# Binder edits against the DUF4286 domain-containing protein from Bacteroidota, one mutant at a time

The target is a DUF4286 domain-containing protein from Bacteroidota; the stretch used here may be one domain of it.

Target sequence: MIIYNVTTKVTNNINEEWLRWMKQEHIPKIMATGLFHDFRICRLLEQDDQDGPTYSIQYFTDTLENYQTYLSEHAPALRQSSYLLFGSQFVSFRTVMQVV
Starting binder, a 78-residue minibinder: QIPLDPTLRAEIKRASKLMSKLLKTLKTFLIKQLKFSEKKADKIVEKAKKKYDKKQKEYEKKGEPIFEVNVNDELKKN

Predicted complex (target, then binder):
Amino acid sequence: MIIYNVTTKVTNNINEEWLRWMKQEHIPKIMATGLFHDFRICRLLEQDDQDGPTYSIQYFTDTLENYQTYLSEHAPALRQSSYLLFGSQFVSFRTVMQVV
Amino acid sequence: QIPLDPTLRAEIKRASKLMSKLLKTLKTFLIKQLKFSEKKADKIVEKAKKKYDKKQKEYEKKGEPIFEVNVNDELKKN
């Protein structure tokens, strides 16, 4: 099992709207690709939250090929839509992991 | 023309501050979860920061956003 993890820090200004959009729009669009069969969103604890909270969004799939298809065919447009809505008020890093 | 107005300058400063704090989170993740040495973690974080800074300069010139660092490219066997 493969986990596509995105760790994202958002400003306090956008936090409420960004969470709503993540749950109602962005995550559903990623799941609608059919490439991932589950997801989890968590708020990271023990972080410096002065400028805003940090979240981990994990997408679960069975194969590395599904993750690579997502990156090549879907991710560019979805990253662009995030920018158009929130500008530079969030930053992320990504990791891909295998459940052992 | 996008660059240098006060609104864009404030956005860039805000994003840079967020990224600096997120890179501390990345370092902790590399050390505690992936068990990298502090030196290896520092090197990966430095490469991620350089990629971010390069994208930030492109944003100032072209208005293209910088939102993320792909850690997996830095984690590949160098």

The structures are computed models, and every effect on binding is likewise a computational call, based on how well a structure prediction model rated the interface; nothing here was measured.

1. It was Glu11→Val/Ala15→Phe/Pro65→Thr whose predicted consequences came first: binding worsened. In the parent, binder Glu11 and Ala15 sat on helix 1 near the target's Ser88, Glu11 only marginally, while Pro65, in a loop, rested against the target's Tyr83. The model could not place any of the three new side chains with confidence, so their contacts can't be read. Phe is far larger than Ala, and crowding near Ser88 may have contributed, but three edits moved together and none can be singled out. The parent stayed as it was.

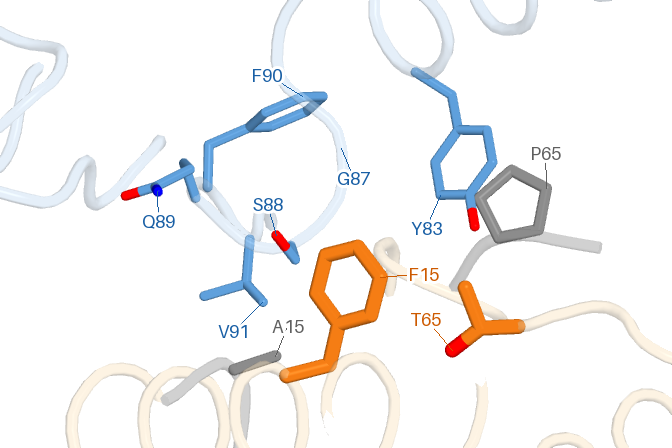
Close-up of Ala15→Phe and Pro65→Thr, with the old side chains in gray, the new ones in orange and target residues including Tyr83, Ser88 and Val91 in blue. In every panel, a dashed line is a polar contact in that particular model; a bond that most other predictions lack is treated as absent in the text.

2. Taken alone, the Glu64→Leu mutant was predicted to bind about as tightly as the parent. Glu64 sat in the loop before the binder's strand and had no steady partner on the target. Leu64 only grazed the target's Tyr83. Around it, binder Ile66 picked up contact with Tyr83 while binder Phe67 lost its own. My inference is that this was a trade: one apolar neighbor of Tyr83 replaced another, with little net gain. The edit was not carried forward.

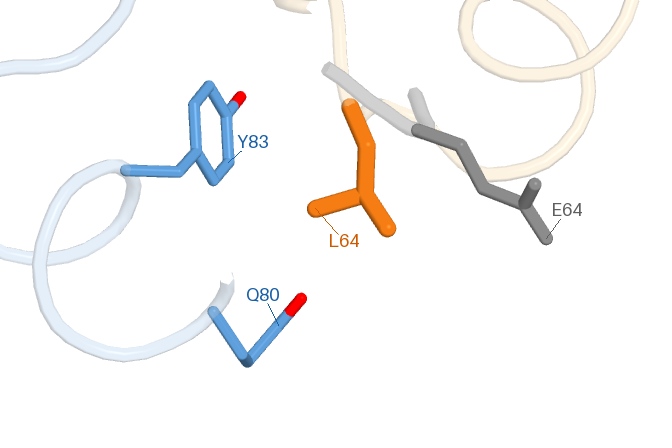
Close-up of Glu64→Leu beside the target's Gln80 and Tyr83.

3. Looked at Leu22→Thr next. Predicted call: it reduced binding. Leu22 sits on helix 1, and in the parent it lay against the target's Val91, Ser92 and Phe93. Thr22 could not be placed confidently, so no replacement contacts can be claimed. Thr is smaller and more polar than Leu, which probably suits a spot lined by Val91 and Phe93 less well. Leu22 stayed.

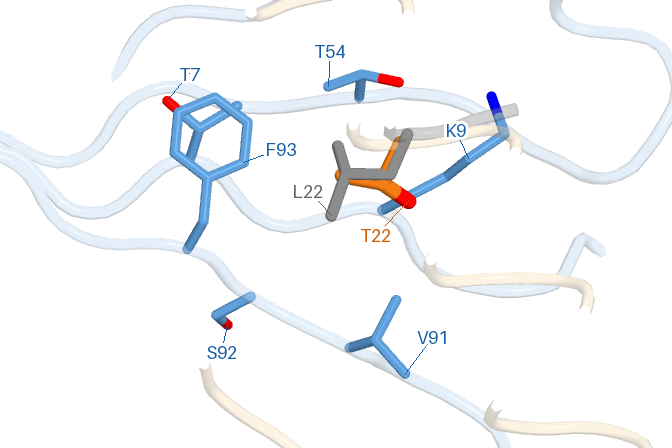
Close-up of Leu22→Thr among target residues including Val91, Ser92 and Phe93.

4. Introduced into the binder together, Glu68→Gln/Asn70→Asp gave a predicted affinity that was conserved. Both positions are on the binder's strand. Glu68 had formed salt bridges with the target's Arg79 and Arg94; Gln68, being neutral, kept only nonionic contact, with Arg79 and Phe90. Asp70 supplied a new salt bridge to Arg94, where Asn70 had merely touched it. One plausible reading is that a charge lost at 68 was offset by one gained at 70, though the pair was never split here. Neither edit was kept.

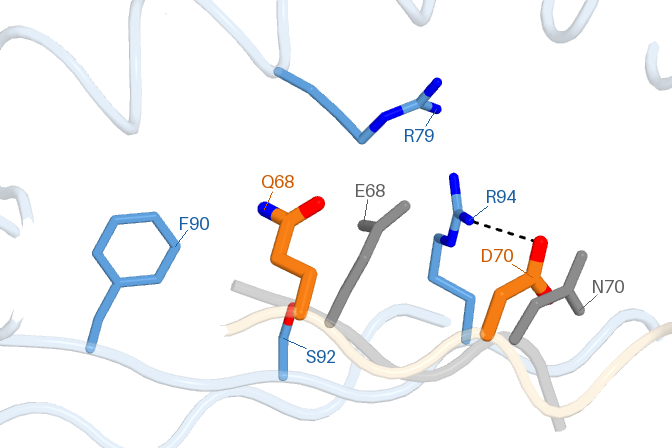
Close-up of Glu68→Gln and Asn70→Asp with the target's Arg79, Phe90, Ser92 and Arg94.

5. Swapped into the parent, the Arg14→Tyr/Leu18→Glu/Lys21→Tyr change was predicted to impair binding. All three residues are on helix 1. Arg14 had touched the target's Thr11, Leu18 had covered Lys9, Thr11 and Val91, and Lys21 had made salt bridges with Asp48 and Asp51. None of the replacements was placed confidently. Tyr21 carries no positive charge to answer those two aspartates, which may be part of the loss, but the three edits can't be separated. The parent was unchanged.

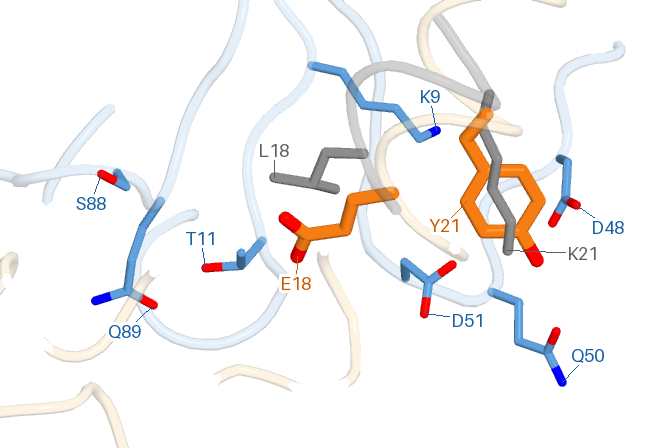
Close-up of Leu18→Glu and Lys21→Tyr, with the mutant laid onto the earlier design's pose, near target residues including Lys9, Asp48 and Asp51.

6. It was Glu11→Lys/Asn70→Asp whose consequences were computed next: predicted binding improved. On helix 1, Lys11 settled against the target's Ser88, which Glu11 had hardly reached, and neighboring Arg14 gained contact with the target's Gln89. On the strand, Asp70 made only slight contact with the target's Arg94 in this model, less than Asn70 had. An acid near an arginine is sensible chemistry, but the contacts don't show which edit mattered. Both went into the new parent.

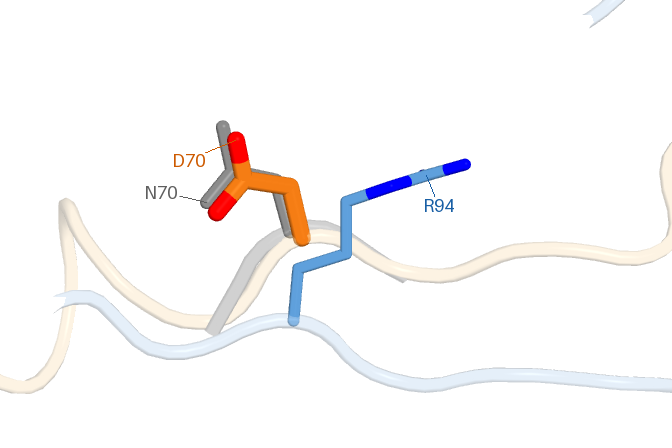
Close-up of Asn70→Asp next to the target's Arg94.

7. Taken alone, the Pro65→Leu mutant was predicted to bind more tightly than the parent. In that parent, loop residue Pro65 had no steady contact with the target. Leu65 reached Tyr83, Gly87 and Ser88. The gain came despite losses on helix 1, including the salt bridge from binder Lys17 to the target's Asp51. The likeliest reason is that Leu's larger apolar side chain covered surface that Pro left open. Leu65 was carried forward.

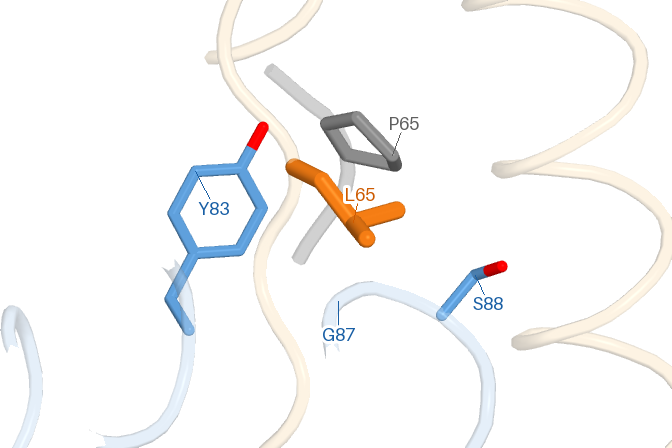
Close-up of Pro65→Leu with the target's Tyr83, Gly87 and Ser88.

8. Looked at Met19→Lys/Asp70→Ser. Predicted call: it reduced binding, and by a large margin. Helix 1 residue Met19 had rested on the target's Val91; Lys19 scarcely met it. Asp70 had a salt bridge with the target's Arg94 in the parent, and Ser70, with no charge, could not keep it. The Lys17–Asp51 salt bridge returned, yet the result was still poor. Losing an apolar contact and an ionic one fits the drop, but the two edits were not tested apart. Both were dropped.

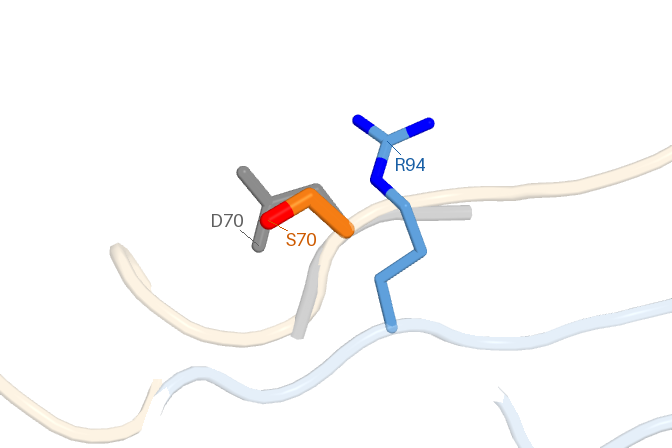
Close-up of Asp70→Ser next to the target's Arg94.

9. Introduced into the binder, Leu18→Lys gave a predicted affinity that was badly compromised. Leu18, on helix 1, had lain against the target's Lys9, Phe90 and Val91. Lys18 still touched Val91 and added Thr11 and Gln89, but lost Lys9 and Phe90, and binder Lys21 lost contact with Asp51. A charged side chain probably pays a price beside Phe90 and Val91, and the nearby target Lys9 has the same charge. Leu18 stayed.

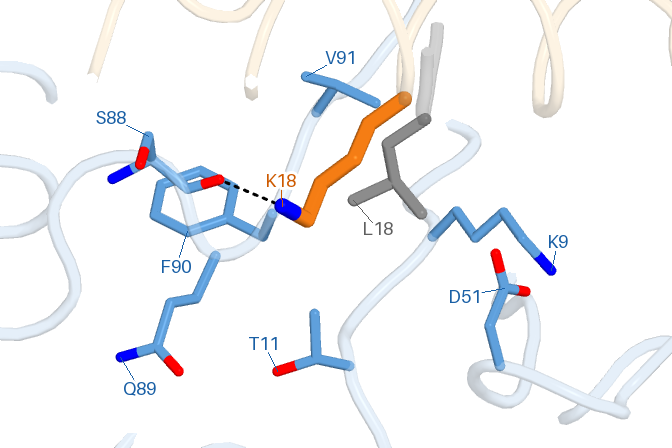
Close-up of Leu18→Lys among target residues including Lys9, Phe90 and Val91.

10. Swapped into the parent, the Phe67→Trp change was not predicted to alter binding appreciably. Phe67, in the loop leading into the strand, had touched the target's Arg79, Tyr83, Phe90 and Val91, while its backbone paired with Ser92. Trp67 kept all of that except the Val91 contact. One large aromatic replaced another, so a similar result is unsurprising. Phe67 remained in the parent.

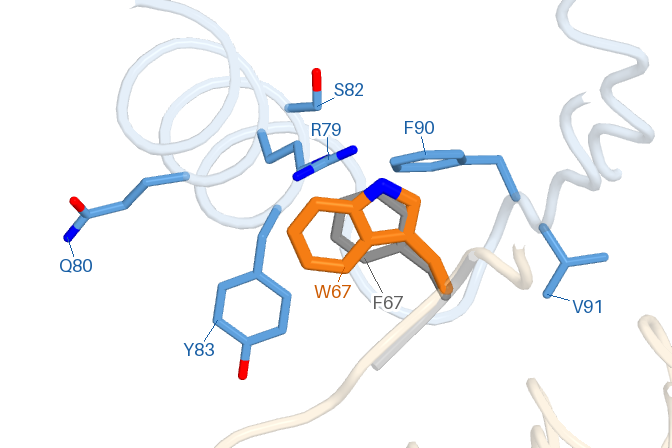
Close-up of Phe67→Trp with target residues including Arg79, Tyr83 and Phe90.

11. It was Leu22→Tyr whose consequences were computed here: predicted binding worsened greatly. Leu22 had contacts with the target's Lys9, Val91, Ser92 and Phe93. The model found no confident placement for Tyr22. Tyr is bulkier than Leu and carries a hydroxyl, so a poor fit in this apolar spot is a reasonable inference. Leu22 stayed once more.

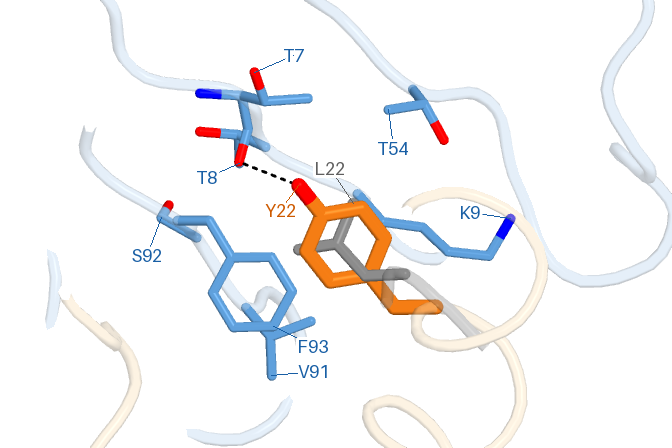
Close-up of Leu22→Tyr among target residues including Lys9, Val91 and Phe93.

12. Taken alone, the Phe67→Asn mutant was predicted to bind more tightly than the parent. Asn67 gave up the contacts with Arg79 and Tyr83 but kept those with Phe90 and Val91, as well as the backbone pairing with Ser92. Its side chain also hydrogen-bonded to the backbone of Phe90. That polar bond, which Phe cannot make through its side chain, may have outweighed the lost aromatic surface. Asn67 joined the parent.

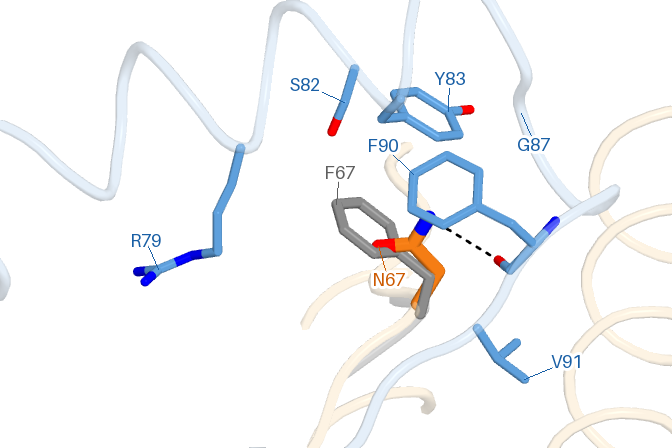
Close-up of Phe67→Asn with target residues including Arg79, Tyr83, Phe90 and Val91.

13. Looked at Val71→Glu. Predicted call: it reduced binding. Val71 follows the strand residues, and it had rested on the target's Phe93 while its backbone paired with Arg94. Glu71 kept both and added contact and a hydrogen bond with Thr95. Meanwhile, binder Glu68 lost its salt bridge with the target's Arg79. The new bond evidently did not compensate, perhaps because a charged side chain suits the surface of Phe93 poorly. Val71 stayed.

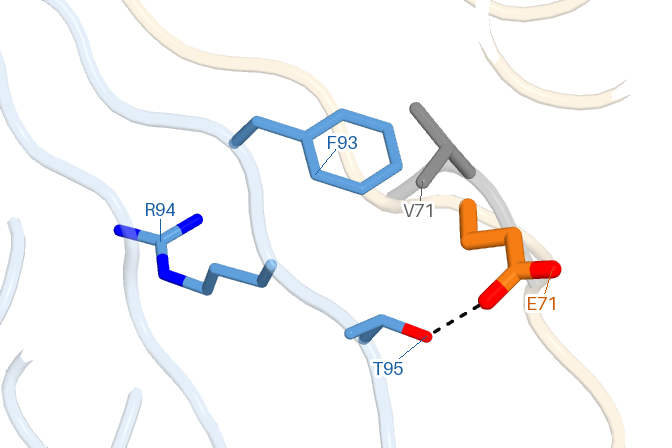
Close-up of Val71→Glu with the target's Phe93, Arg94 and Thr95.

14. Introduced together, Leu22→Met/Asp70→Glu/Val71→Met gave a predicted affinity that was severely compromised. Met22 kept all of Leu22's contacts and added Thr8, and Met71 kept Val71's contact with Phe93 and its backbone pairing with Arg94. Glu70 still touched Arg94 but no longer formed the salt bridge Asp70 had made. That loss is the clearest change, yet it seems small for so large a drop, and the contacts don't fully explain it. None of the three was kept.

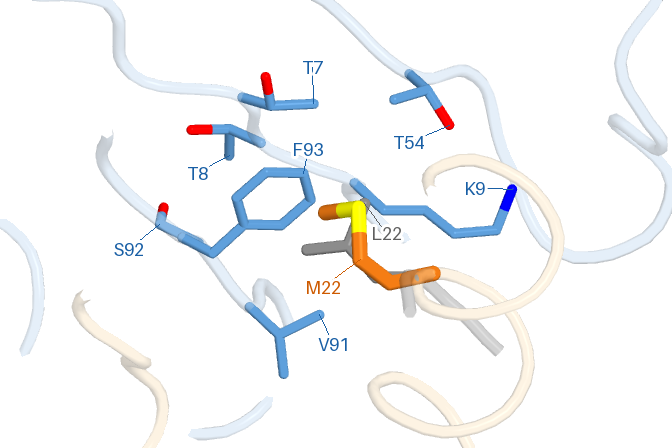
Close-up of Leu22→Met among target residues including Thr8, Val91 and Phe93.

15. Swapped into the parent, the Ala15→Val/Glu46→Ala/Glu68→Gln change was predicted to boost binding. Val15 held Ala15's place against the target's Ser88. Position 46, on helix 2, had no steady target contact before or after. Gln68 gave up salt bridges with Arg79 and Arg94 for a hydrogen bond to Arg94, and the Lys17–Asp51 salt bridge came back. Gln can still bond with arginine without a charge, but the credit can't be divided among the three. All were carried forward.

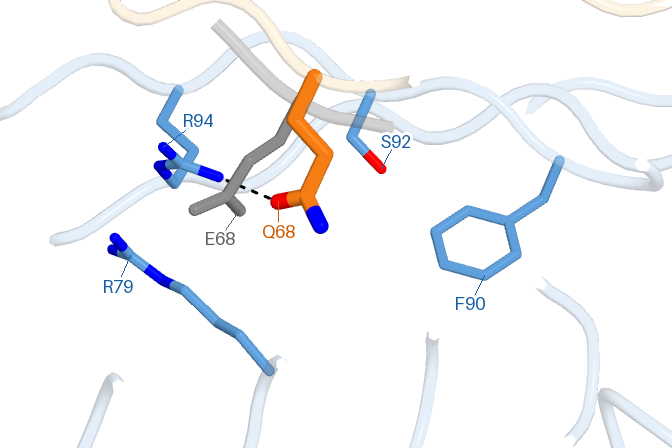
Close-up of Glu68→Gln with the target's Arg79, Phe90, Ser92 and Arg94.

16. It was Ile12→Val/Lys17→Arg/Ala48→Val whose consequences were computed last: predicted binding improved. Arg17 kept Lys17's contact and salt bridge with the target's Asp51, as expected when one positive side chain replaces another. Val12 and Val48 had no steady target contact, like the residues they replaced. Binder Leu18 gained contact with Asp51. The contacts don't reveal where the improvement came from. All three edits were kept.

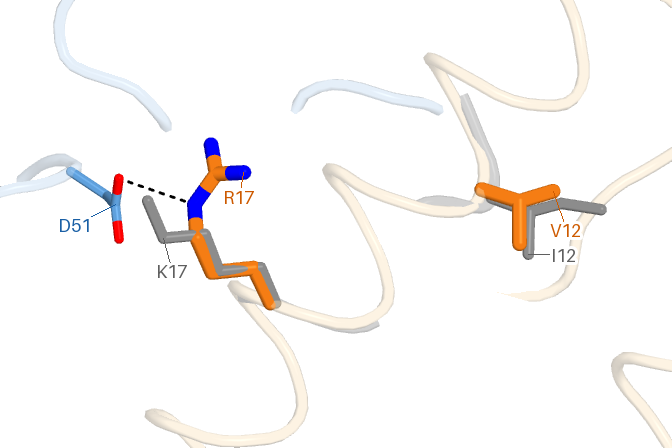
Close-up of Lys17→Arg and Ile12→Val near the target's Asp51.

The mutant from paragraph 16 was the overall best, with predicted binding far better than the starting design's.

Final sequence: QIPLDPTLRAKVKRVSRLMSKLLKTLKTFLIKQLKFSEKKADKIVAKVKKKYDKKQKEYEKKGELINQVDVNDELKKN

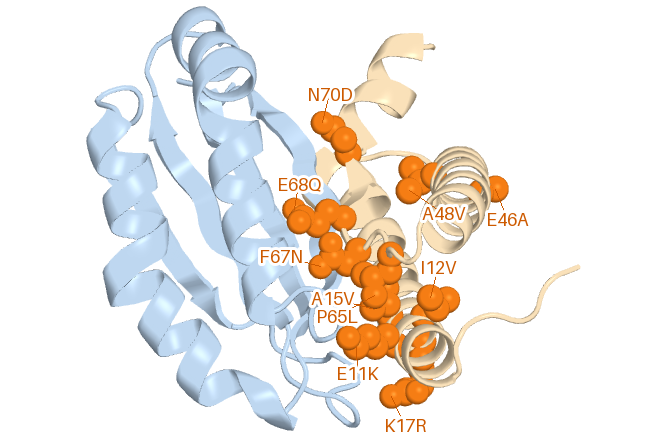
The whole final complex, with the target in pale blue, the binder in pale orange and the side chains that differ from the start as orange spheres.

What does this target want? The predictions favor an apolar stripe on binder helix 1, facing the target's Val91 and Phe93. Leu22 is its best-tested member: Thr and Tyr each did worse alone, and Met appeared only in a losing set. Leu18 also looks worth keeping, since Lys was far worse alone and Glu sat in a losing trio. Met19 probably belongs here too, though Lys19 was tested only alongside another edit.

Beside that stripe, the predictions favor positive charge facing the target's Asp48 and Asp51: Lys21, and Lys or Arg at 17. In the loop, Leu65 beat Pro against Tyr83 and Ser88, and Asn67 beat Phe, while Trp merely matched Phe. On the strand side, keep the backbone pairing with Ser92 and Arg94, and keep Val71 against Phe93 rather than Glu.

The rest is less certain. Gln68 appeared in one neutral and one improved set. Asp70 did too, while Ser70 and Glu70 appeared only in losing sets; yet Asp70 has no listed contact in the final model, so its role is unclear. Near Ser88, Lys11 and Val15 came in with improved sets, and Val11 and Phe15 with a losing one. Overall, the predictions advise against putting charge into the apolar stripe, or assuming that an extra hydrogen bond will pay for a poor fit.